# Designing a minibinder against a DUF4314 domain

This site asks one small protein to satisfy several kinds of chemistry: a strand with polar backbone groups, a helix bearing nonpolar side chains, and loops that mix prolines with acidic residues. Covering the greasy parts sheds water, but any polar group buried along the way needs a new partner. The target is a DUF4314 domain-containing protein from Planctomycetota, possibly just one domain of it. All structures and binding effects described here are computed, not measured.

Target sequence: MKTFYVATLARYVLVDAADETEAASLGRDALHALYADLRAKHGRDIPIEMRTVRLATNAEINLLQFHQRMLREDAVLQLKAGDRIRLVRMADDPDPVPVGQRGTVVDIHPHDGWTQVDVDWDSGRSLMLSIPPDEIEIETGEAMEGQQ

Starting binder: VVVLDLDEMLKSAAKFLFRNGRPALAQRLLDELEVGEEPDPEYMEKLLELMLEAMEVMKEIYREKREERRERRRENR

Predicted structure:
Amino acid sequence: MKTFYVATLARYVLVDAADETEAASLGRDALHALYADLRAKHGRDIPIEMRTVRLATNAEINLLQFHQRMLREDAVLQLKAGDRIRLVRMADDPDPVPVGQRGTVVDIHPHDGWTQVDVDWDSGRSLMLSIPPDEIEIETGEAMEGQQ
Amino acid sequence: VVVLDLDEMLKSAAKFLFRNGRPALAQRLLDELEVGEEPDPEYMEKLLELMLEAMEVMKEIYREKREERRERRRENR
């Protein structure tokens, strides 16, 4: 699995794909969606002319990963007491909770540039999360429906 | 499949920078969100470079808060 840069003249997407052919296909679909605003403005179809399909640079991949972290951090602000979570990463701690451990949110404390989440872990520990850099997956009632 | 939306990235970064005492850079990001009817490759390169600059500033902010985060965790262990 590799990350590809797929672009028209003016806009681009990053897509994960096995090879350049798959990247071009996925990227065309994503770029088509990105141009919806211009189609609405002009009242007609704007065909997608891909100019570039290439491997993404390390800088581009890092920027994507940083953006994804920001999206996850924004989602943390919607947590509330009683919500169920699972630990994905806690690398900046000398005795971390194990990856995959589940817990229950006790409280959320926003700070400047980071969010503290107090957790009662199912193991009996009460180690708080620091987001960033810790990562979690939020478990919802829809996780039970996804079992189907 | 991951689709990167540069506009959403610029808005998110600007919000973070406003909250963390970097309003001039945040405003530069918002100002560059205005895209002409037919934007060009030089403009897109400019946006990418500005986002990389913003990313580096945001990393510095995260680093400045590291000791505060670690101290609170020690107190709550």
């Amino acid at each position: 699995m590799k990350t590809f840069y797929v672009a028209t003249l003016a806009r681009y997407v990053l897509v994960d794909a096995a090879d350049e052919t798959e990247a071009a296909s996925l990227g065309r679909d994503a770029l088509h969606a990105l141009y919806a605003d211009l189609r609405a403005k002009h009242g007609r179809d704007i065909p997608i002319e891909m100019r570039t399909v290439r491997l993404a640079t390390n800088a581009e991949i890092n920027l994507l990963q940083f953006h994804q972290r920001m999206l996850r951090e924004d989602a943390v602000l919607q947590l509330k007491a009683g919500d169920r979570i699972r630990l994905v990463r806690m690398a900046d701690d000398p005795d971390p909770v194990p990856v995959g451990q589940r817990g229950t949110v006790v409280d959320i404390h926003p700070h400047d540039g980071w969010t503290q989440v107090d957790v009662d872990w199912d193991s009996g520990r009460s180690l708080m999360l620091s987001i960033p850099p810790d990562e979690i997956e939020i478990e919802t009632g829809e996780a039970m429906e996804g079992q189907q | 499949v991951v689709v990167l939306d540069l506009d959403e990235m610029l808005k998110s970064a600007a919000k973070f920078l406003f909250r963390n005492g970097r309003p001039a850079l945040a405003q530069r990001l918002l100002d560059e969100l205005e895209v002409g009817e037919e934007p060009d490759p030089e403009y897109m390169e400019k946006l990418l470079e500005l986002m990389l600059e913003a990313m580096e500033v945001m990393k510095e902010i995260y680093r400045e808060k590291r000791e505060e985060r670690r101290e609170r965790r020690r107190e709550n262990r």

Each candidate is made from the running best, initially the starting binder, and every replacement is in the binder.

## 1. R69A

With the starting binder as the baseline, R69A raises predicted affinity for the target. In binder helix 3, the arginine lies against target W114 and hydrogen-bonds to S130 and the P132 backbone. Alanine trades these for contact with target P133, while binder K65 gains a hydrogen bond to the target G113 backbone. The smaller residue may let its neighbours settle against these loops. R69A carries forward.

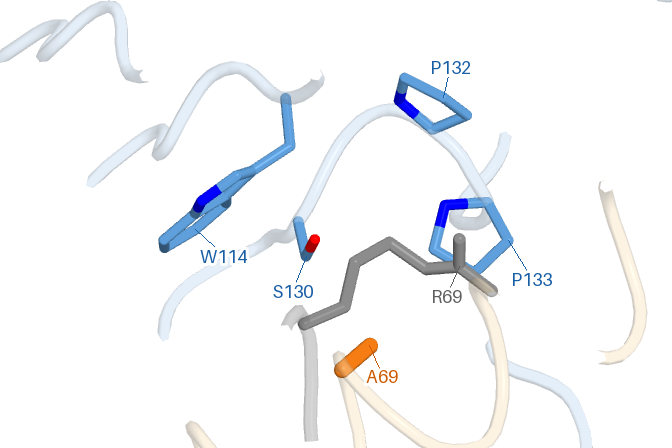
R69A beside target W114, S130, P132 and P133, with the old side chain gray, the new one orange and target residues blue. Each close-up shows one of several predicted models, with close polar atoms joined by dashes; the discussion ignores those that don't recur across predictions.

## 2. V3M and K15Q

V3M with K15Q: essentially no change in predicted binding. On the binder's strand, methionine keeps valine's contact with target V13 and also reaches A33. In helix 1, glutamine gives up lysine's marginal contact with target D74. Neither replacement is kept.

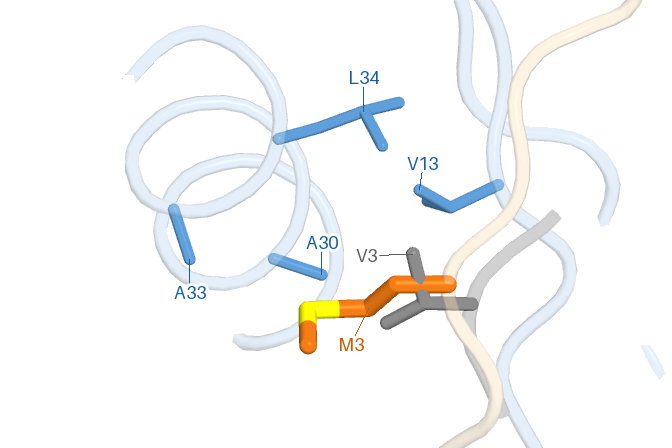
V3M near target V13, A30, A33 and L34.

## 3. D5S and A13S

The D5S/A13S mutant looks like a large improvement in the prediction. Binder position 5 rests against target L34 either way. In helix 1, alanine only grazes target M70, whereas serine hydrogen-bonds to H67. Binder L4 also gains a backbone hydrogen bond with target L14 and contact with L71. Better strand pairing and the new hydroxyl bond plausibly help, though neither replacement is tested alone. Both carry forward.

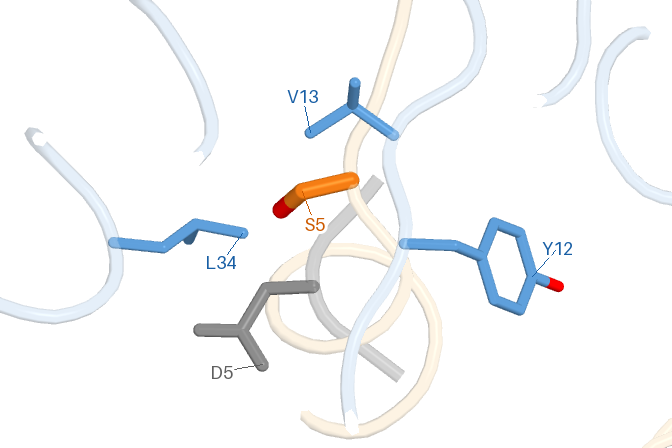
D5S near target Y12, V13 and L34.

## 4. L48Y

Against the running best, L48Y sharply lowers predicted affinity. The helix 3 leucine just brushes target E60 and L63. Tyrosine leans on E60, while binder L52 loses target A59 and binder M9 loses its backbone hydrogen bond to target H67. The ring may be too bulky here, and it is dropped.

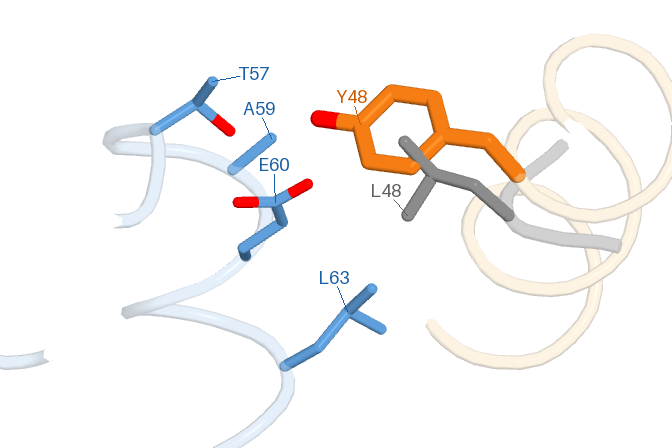
L48Y near target T57, A59, E60 and L63.

## 5. M55Q

M55Q: a much worse binder, as modelled. This helix 3 methionine spans target L63 and F66, but glutamine keeps only L63, and binder M58 loses target M70. A polar amide probably sits poorly against this nonpolar patch. The running best stands.

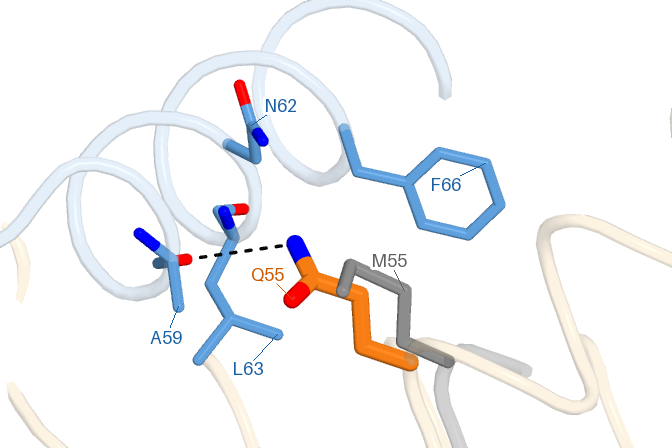
M55Q beside target A59, N62, L63 and F66.

## 6. L6A and L48D

The L6A/L48D mutant looks like a step backward in predicted binding. In helix 1, alanine retains both the backbone hydrogen bond and the packing with target Y12. Aspartate at binder position 48 merely skims Y12, leaving target E60 and L63. Lost nonpolar surface or repulsion from E60 could be responsible. Both replacements are discarded.

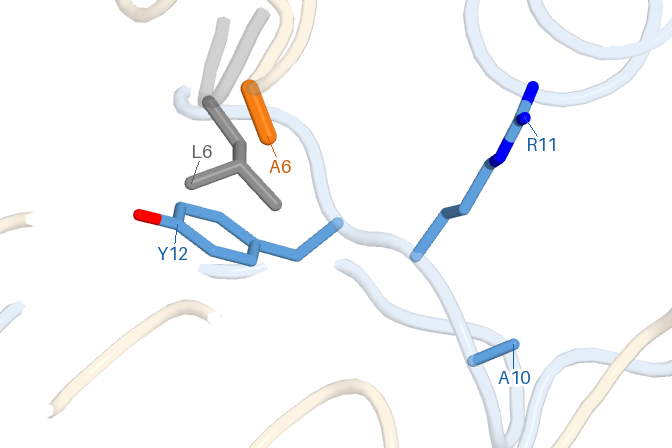
L6A beside target A10, R11 and Y12.

## 7. M55F

Relative to the running best, M55F greatly lowers computed affinity. Phenylalanine keeps target L63 and F66 and adds N62, yet binder L6 loses its backbone bond with target Y12, and binder L4 loses target L71. A rigid ring may fit locally only by shifting the rest of the binder. It is not kept.

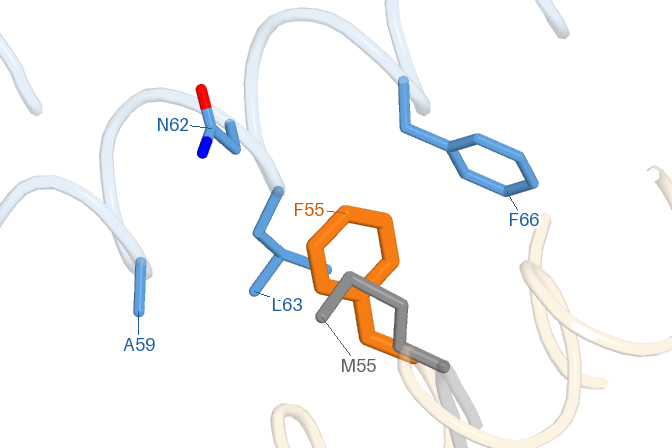
M55F beside target A59, N62, L63 and F66.

## 8. M55K

M55K: a better binder, by prediction. Lysine covers target L63 and F66 as methionine does. Elsewhere, binder Y43 gains target A10, though some packing against the target helix lapses. Lysine's slender hydrocarbon stem may suit the patch better than an amide or ring while leaving its charge in water, but the contacts do not explain its edge over methionine. M55K carries forward.

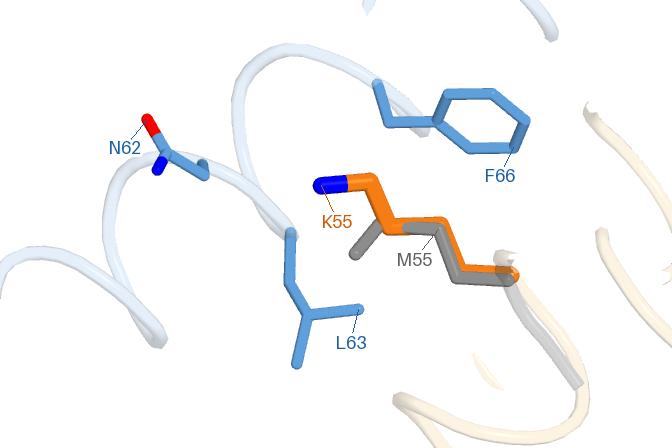
M55K beside target N62, L63 and F66.

## 9. M51L

Honestly, the M51L mutant looks like a big step backward in the model. Either side chain reaches target L63 from helix 3, but binder L4 and L6 lose their backbone bonds with target L14 and Y12. Branching may alter the fit enough to disturb strand pairing. Methionine stays.

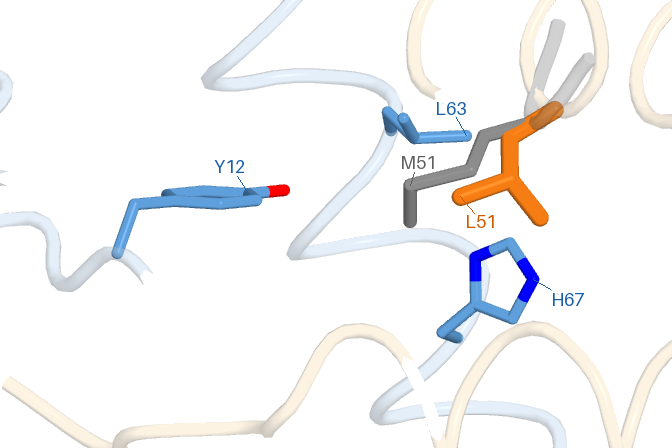
M51L near target Y12, L63 and H67.

## 10. M51I and A69S

With the running best as the baseline, M51I plus A69S steeply lowers predicted affinity. Beforehand, binder M51 touches target L63 and binder A69 touches target P133. The candidate cannot be placed reliably on the target, so there are no new contacts to explain the result. Neither replacement is kept.

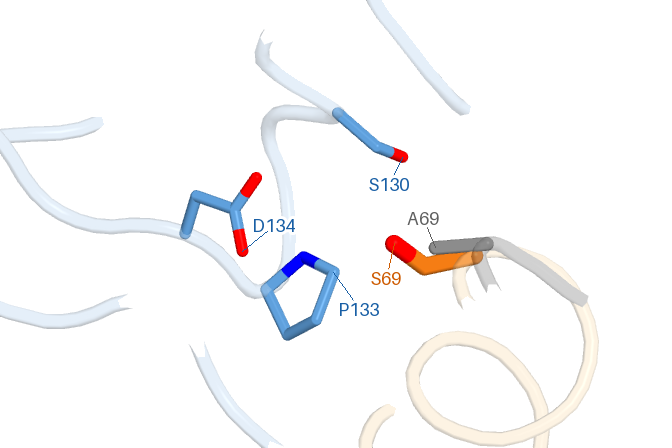
A69S near target S130, P133 and D134.

## 11. M9V and E37Q

M9V with E37Q: a far worse predicted binder. From helix 1, methionine bridges target Y12 and H67, with a backbone hydrogen bond to the latter. Valine keeps only the packing with H67. Binder loop residue 37 loses its faint contacts, including target R44, and binder L4 unpairs from target L14. Valine may be too short for the bridge, though its effect is not isolated. Both are dropped.

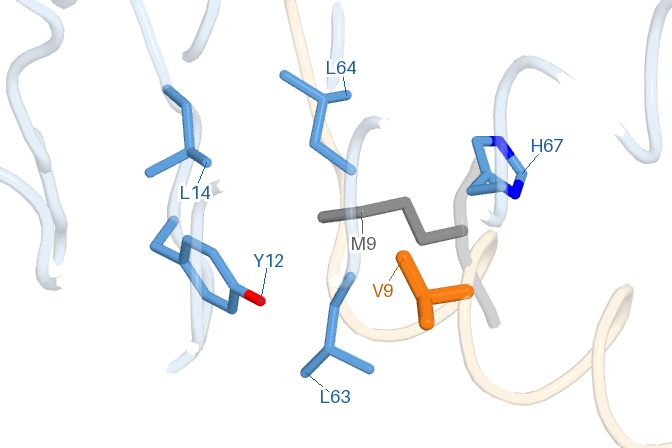
M9V among target Y12, L14, L63, L64 and H67.

## 12. L33V and M44N

The L33V/M44N mutant looks like a step backward in computed binding. Position 33, in binder helix 2, keeps its backbone bond to target R11. In helix 3, methionine lies along target L9 through Y12, while asparagine retains most of that contact and hydrogen-bonds to the backbone of T8, L9 and R11. These contacts do not account for the decline. The pair is set aside.

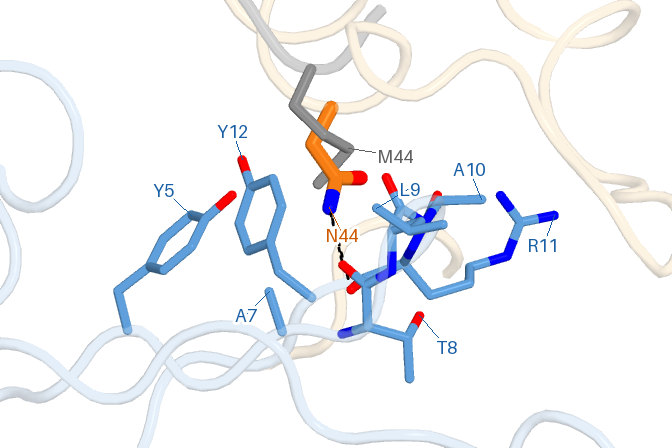
M44N beside target Y5 and A7 through Y12.

## 13. M51L and Y62R

Against the running best, M51L plus Y62R lowers expected affinity. Leucine still touches target L63. In helix 3, arginine turns tyrosine's hydrogen bond with target E73 into a salt bridge, but loses target P132 and P133 and approaches the like-charged target R69. Since M51L alone fares worse still, the decline cannot be pinned on Y62R. Neither is kept.

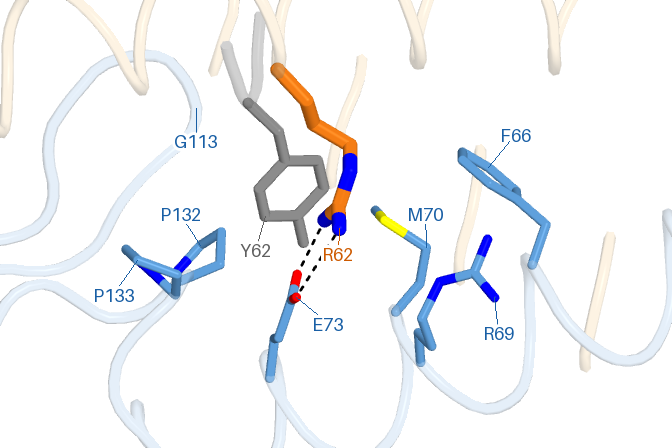
Y62R among target F66, R69, M70, E73, P132 and P133.

## 14. M44N

M44N: no real change in modelled binding. Asparagine exchanges methionine's packing against target L9, A10 and R11 for hydrogen bonds to target Y5 and the T8 backbone, apparently an even trade. This points to L33V as the likely liability in candidate 12. The running best stands.

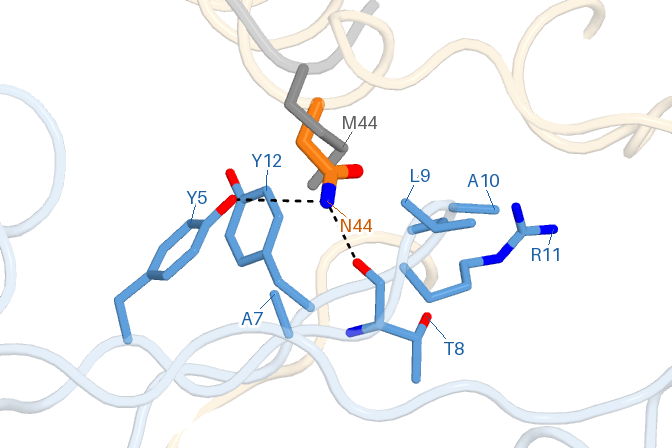
M44N with target Y5, T8, L9, A10, R11 and Y12.

## 15. D7E

The D7E mutant looks like a major step backward in the prediction. In helix 1, aspartate forms a salt bridge with target R11 and touches L34. Glutamate holds no lasting contact, and the binder's backbone bonds with target Y12 and L14 disappear. The charge is unchanged, so the extra length probably spoils the geometry. Aspartate stays.

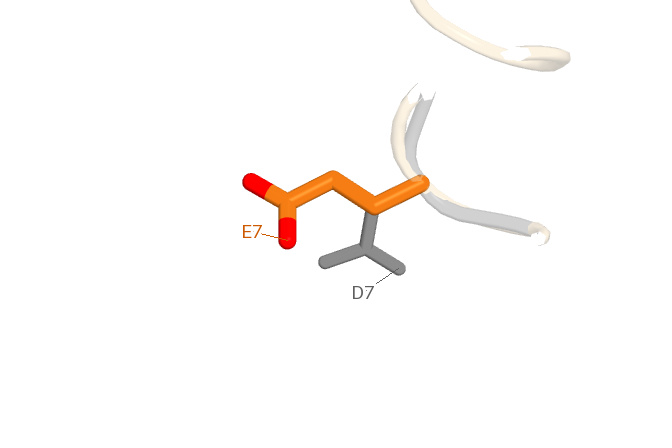
D7E, with the old binder overlaid on the new pose and no target residue near enough to draw.

## 16. S12I and M44N

Compared with the running best, S12I plus M44N raises predicted affinity. In helix 1, serine hardly reaches target H67, M70 and L71, whereas isoleucine nestles against them. Asparagine hydrogen-bonds to the backbone of target T8 and L9. Because M44N alone is neutral, the gain likely comes from isoleucine covering this largely nonpolar surface. Both carry forward.

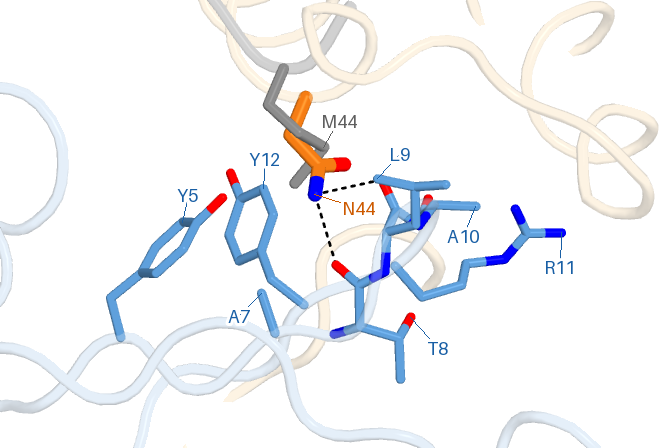
M44N alongside target Y5 and A7 through Y12.

## 17. V2A and Y43F

V2A with Y43F: about the same predicted binding. Alanine loses valine's contact with target A30 and takes over backbone pairing with target D16 from binder V1. In helix 3, phenylalanine loosens tyrosine's contact with target A10. The rearrangement seems to balance out, and neither replacement is kept.

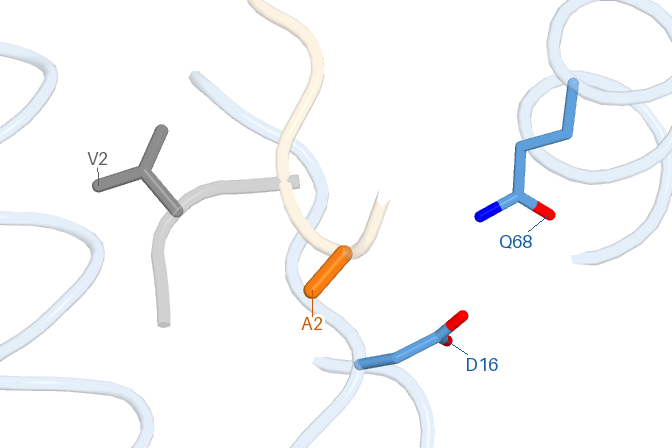
V2A near target D16 and Q68, with the old binder overlaid on the new pose.

## 18. R72E

The R72E mutant looks like a step backward in modelled affinity. Late in helix 3, glutamate keeps target W114 and adds M128. Binder K15 loses its salt bridge with target D74 and binder Y62 loses some packing, although salt bridges form elsewhere. Negative charge may suit the acidic target loops poorly, but the contacts give no clear cause. Arginine stays.

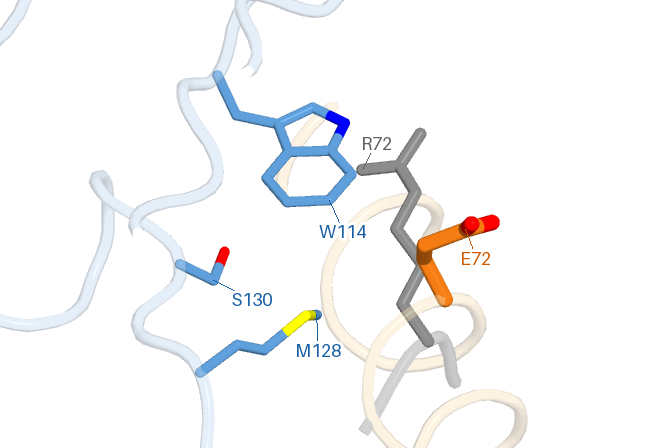
R72E beside target W114, M128 and S130.

## 19. I12S and N44I

With the running best as the baseline, I12S plus N44I strongly lowers predicted affinity. Serine again only skims target H67, M70 and L71. Isoleucine at binder position 44 lies along target L9 through Y12, but its side chain cannot hydrogen-bond to their backbone. Both changes may contribute, and both are dropped.

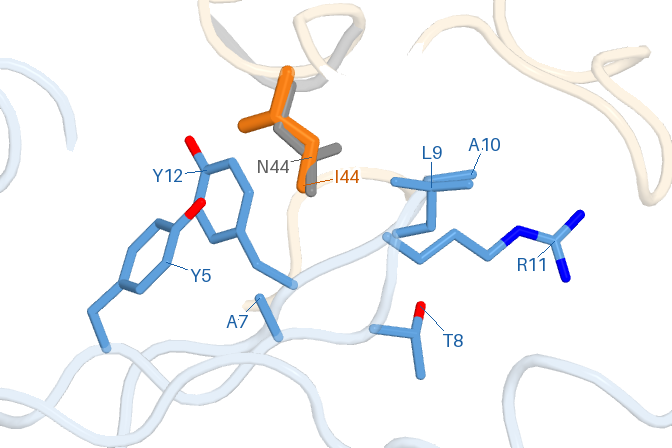
N44I beside target Y5 and A7 through Y12.

## The resulting design

The best design overall is candidate 16, which carries D5S, S12I, A13S, M44N, M55K and R69A. It is predicted to bind far better than the starting binder, with a confidently modelled interface.

Final binder: VVVLSLDEMLKISAKFLFRNGRPALAQRLLDELEVGEEPDPEYNEKLLELMLEAKEVMKEIYREKREEARERRRENR

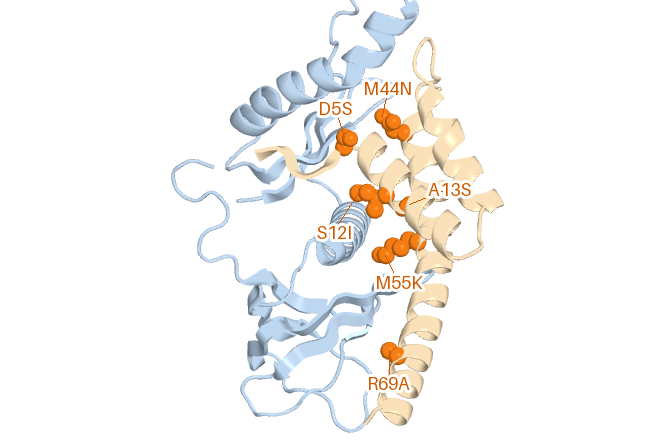
The whole final complex, with the target pale blue, the binder pale orange and side chains that differ from the start as orange spheres.

## What this target wants from a binder

Along the target's strand, the predictions favor backbone pairing from binder V1, V3, L4 and L6 to target D16, L14 and Y12, with a short acid, binder D7, meeting target R11. Several of the largest predicted losses coincide with damage to this pairing, even when the replacement lies elsewhere.

Against the target's helix, they favor methionine at binder positions 9 and 51, a nonpolar side chain such as isoleucine at 12, and a long, flexible one at 55, where lysine does best of those tried. Serines at binder positions 5 and 13 are favored as a pair, the latter hydrogen-bonding to target H67.

At the target's loops, the predictions accept methionine or asparagine at binder position 44, and prefer alanine to arginine at 69 and arginine to glutamate at 72. In the final model, binder Y62 links target F66 and E73 to P132 and P133, while binder R66, R73 and R77 meet the acidic cluster of target D92, D93 and D134.

The predictions argue against tyrosine at binder position 48, an amide or aromatic ring at 55, branching at 51 and a longer acid at 7. Even replacements as conservative as M51L and D7E are expected to weaken binding sharply.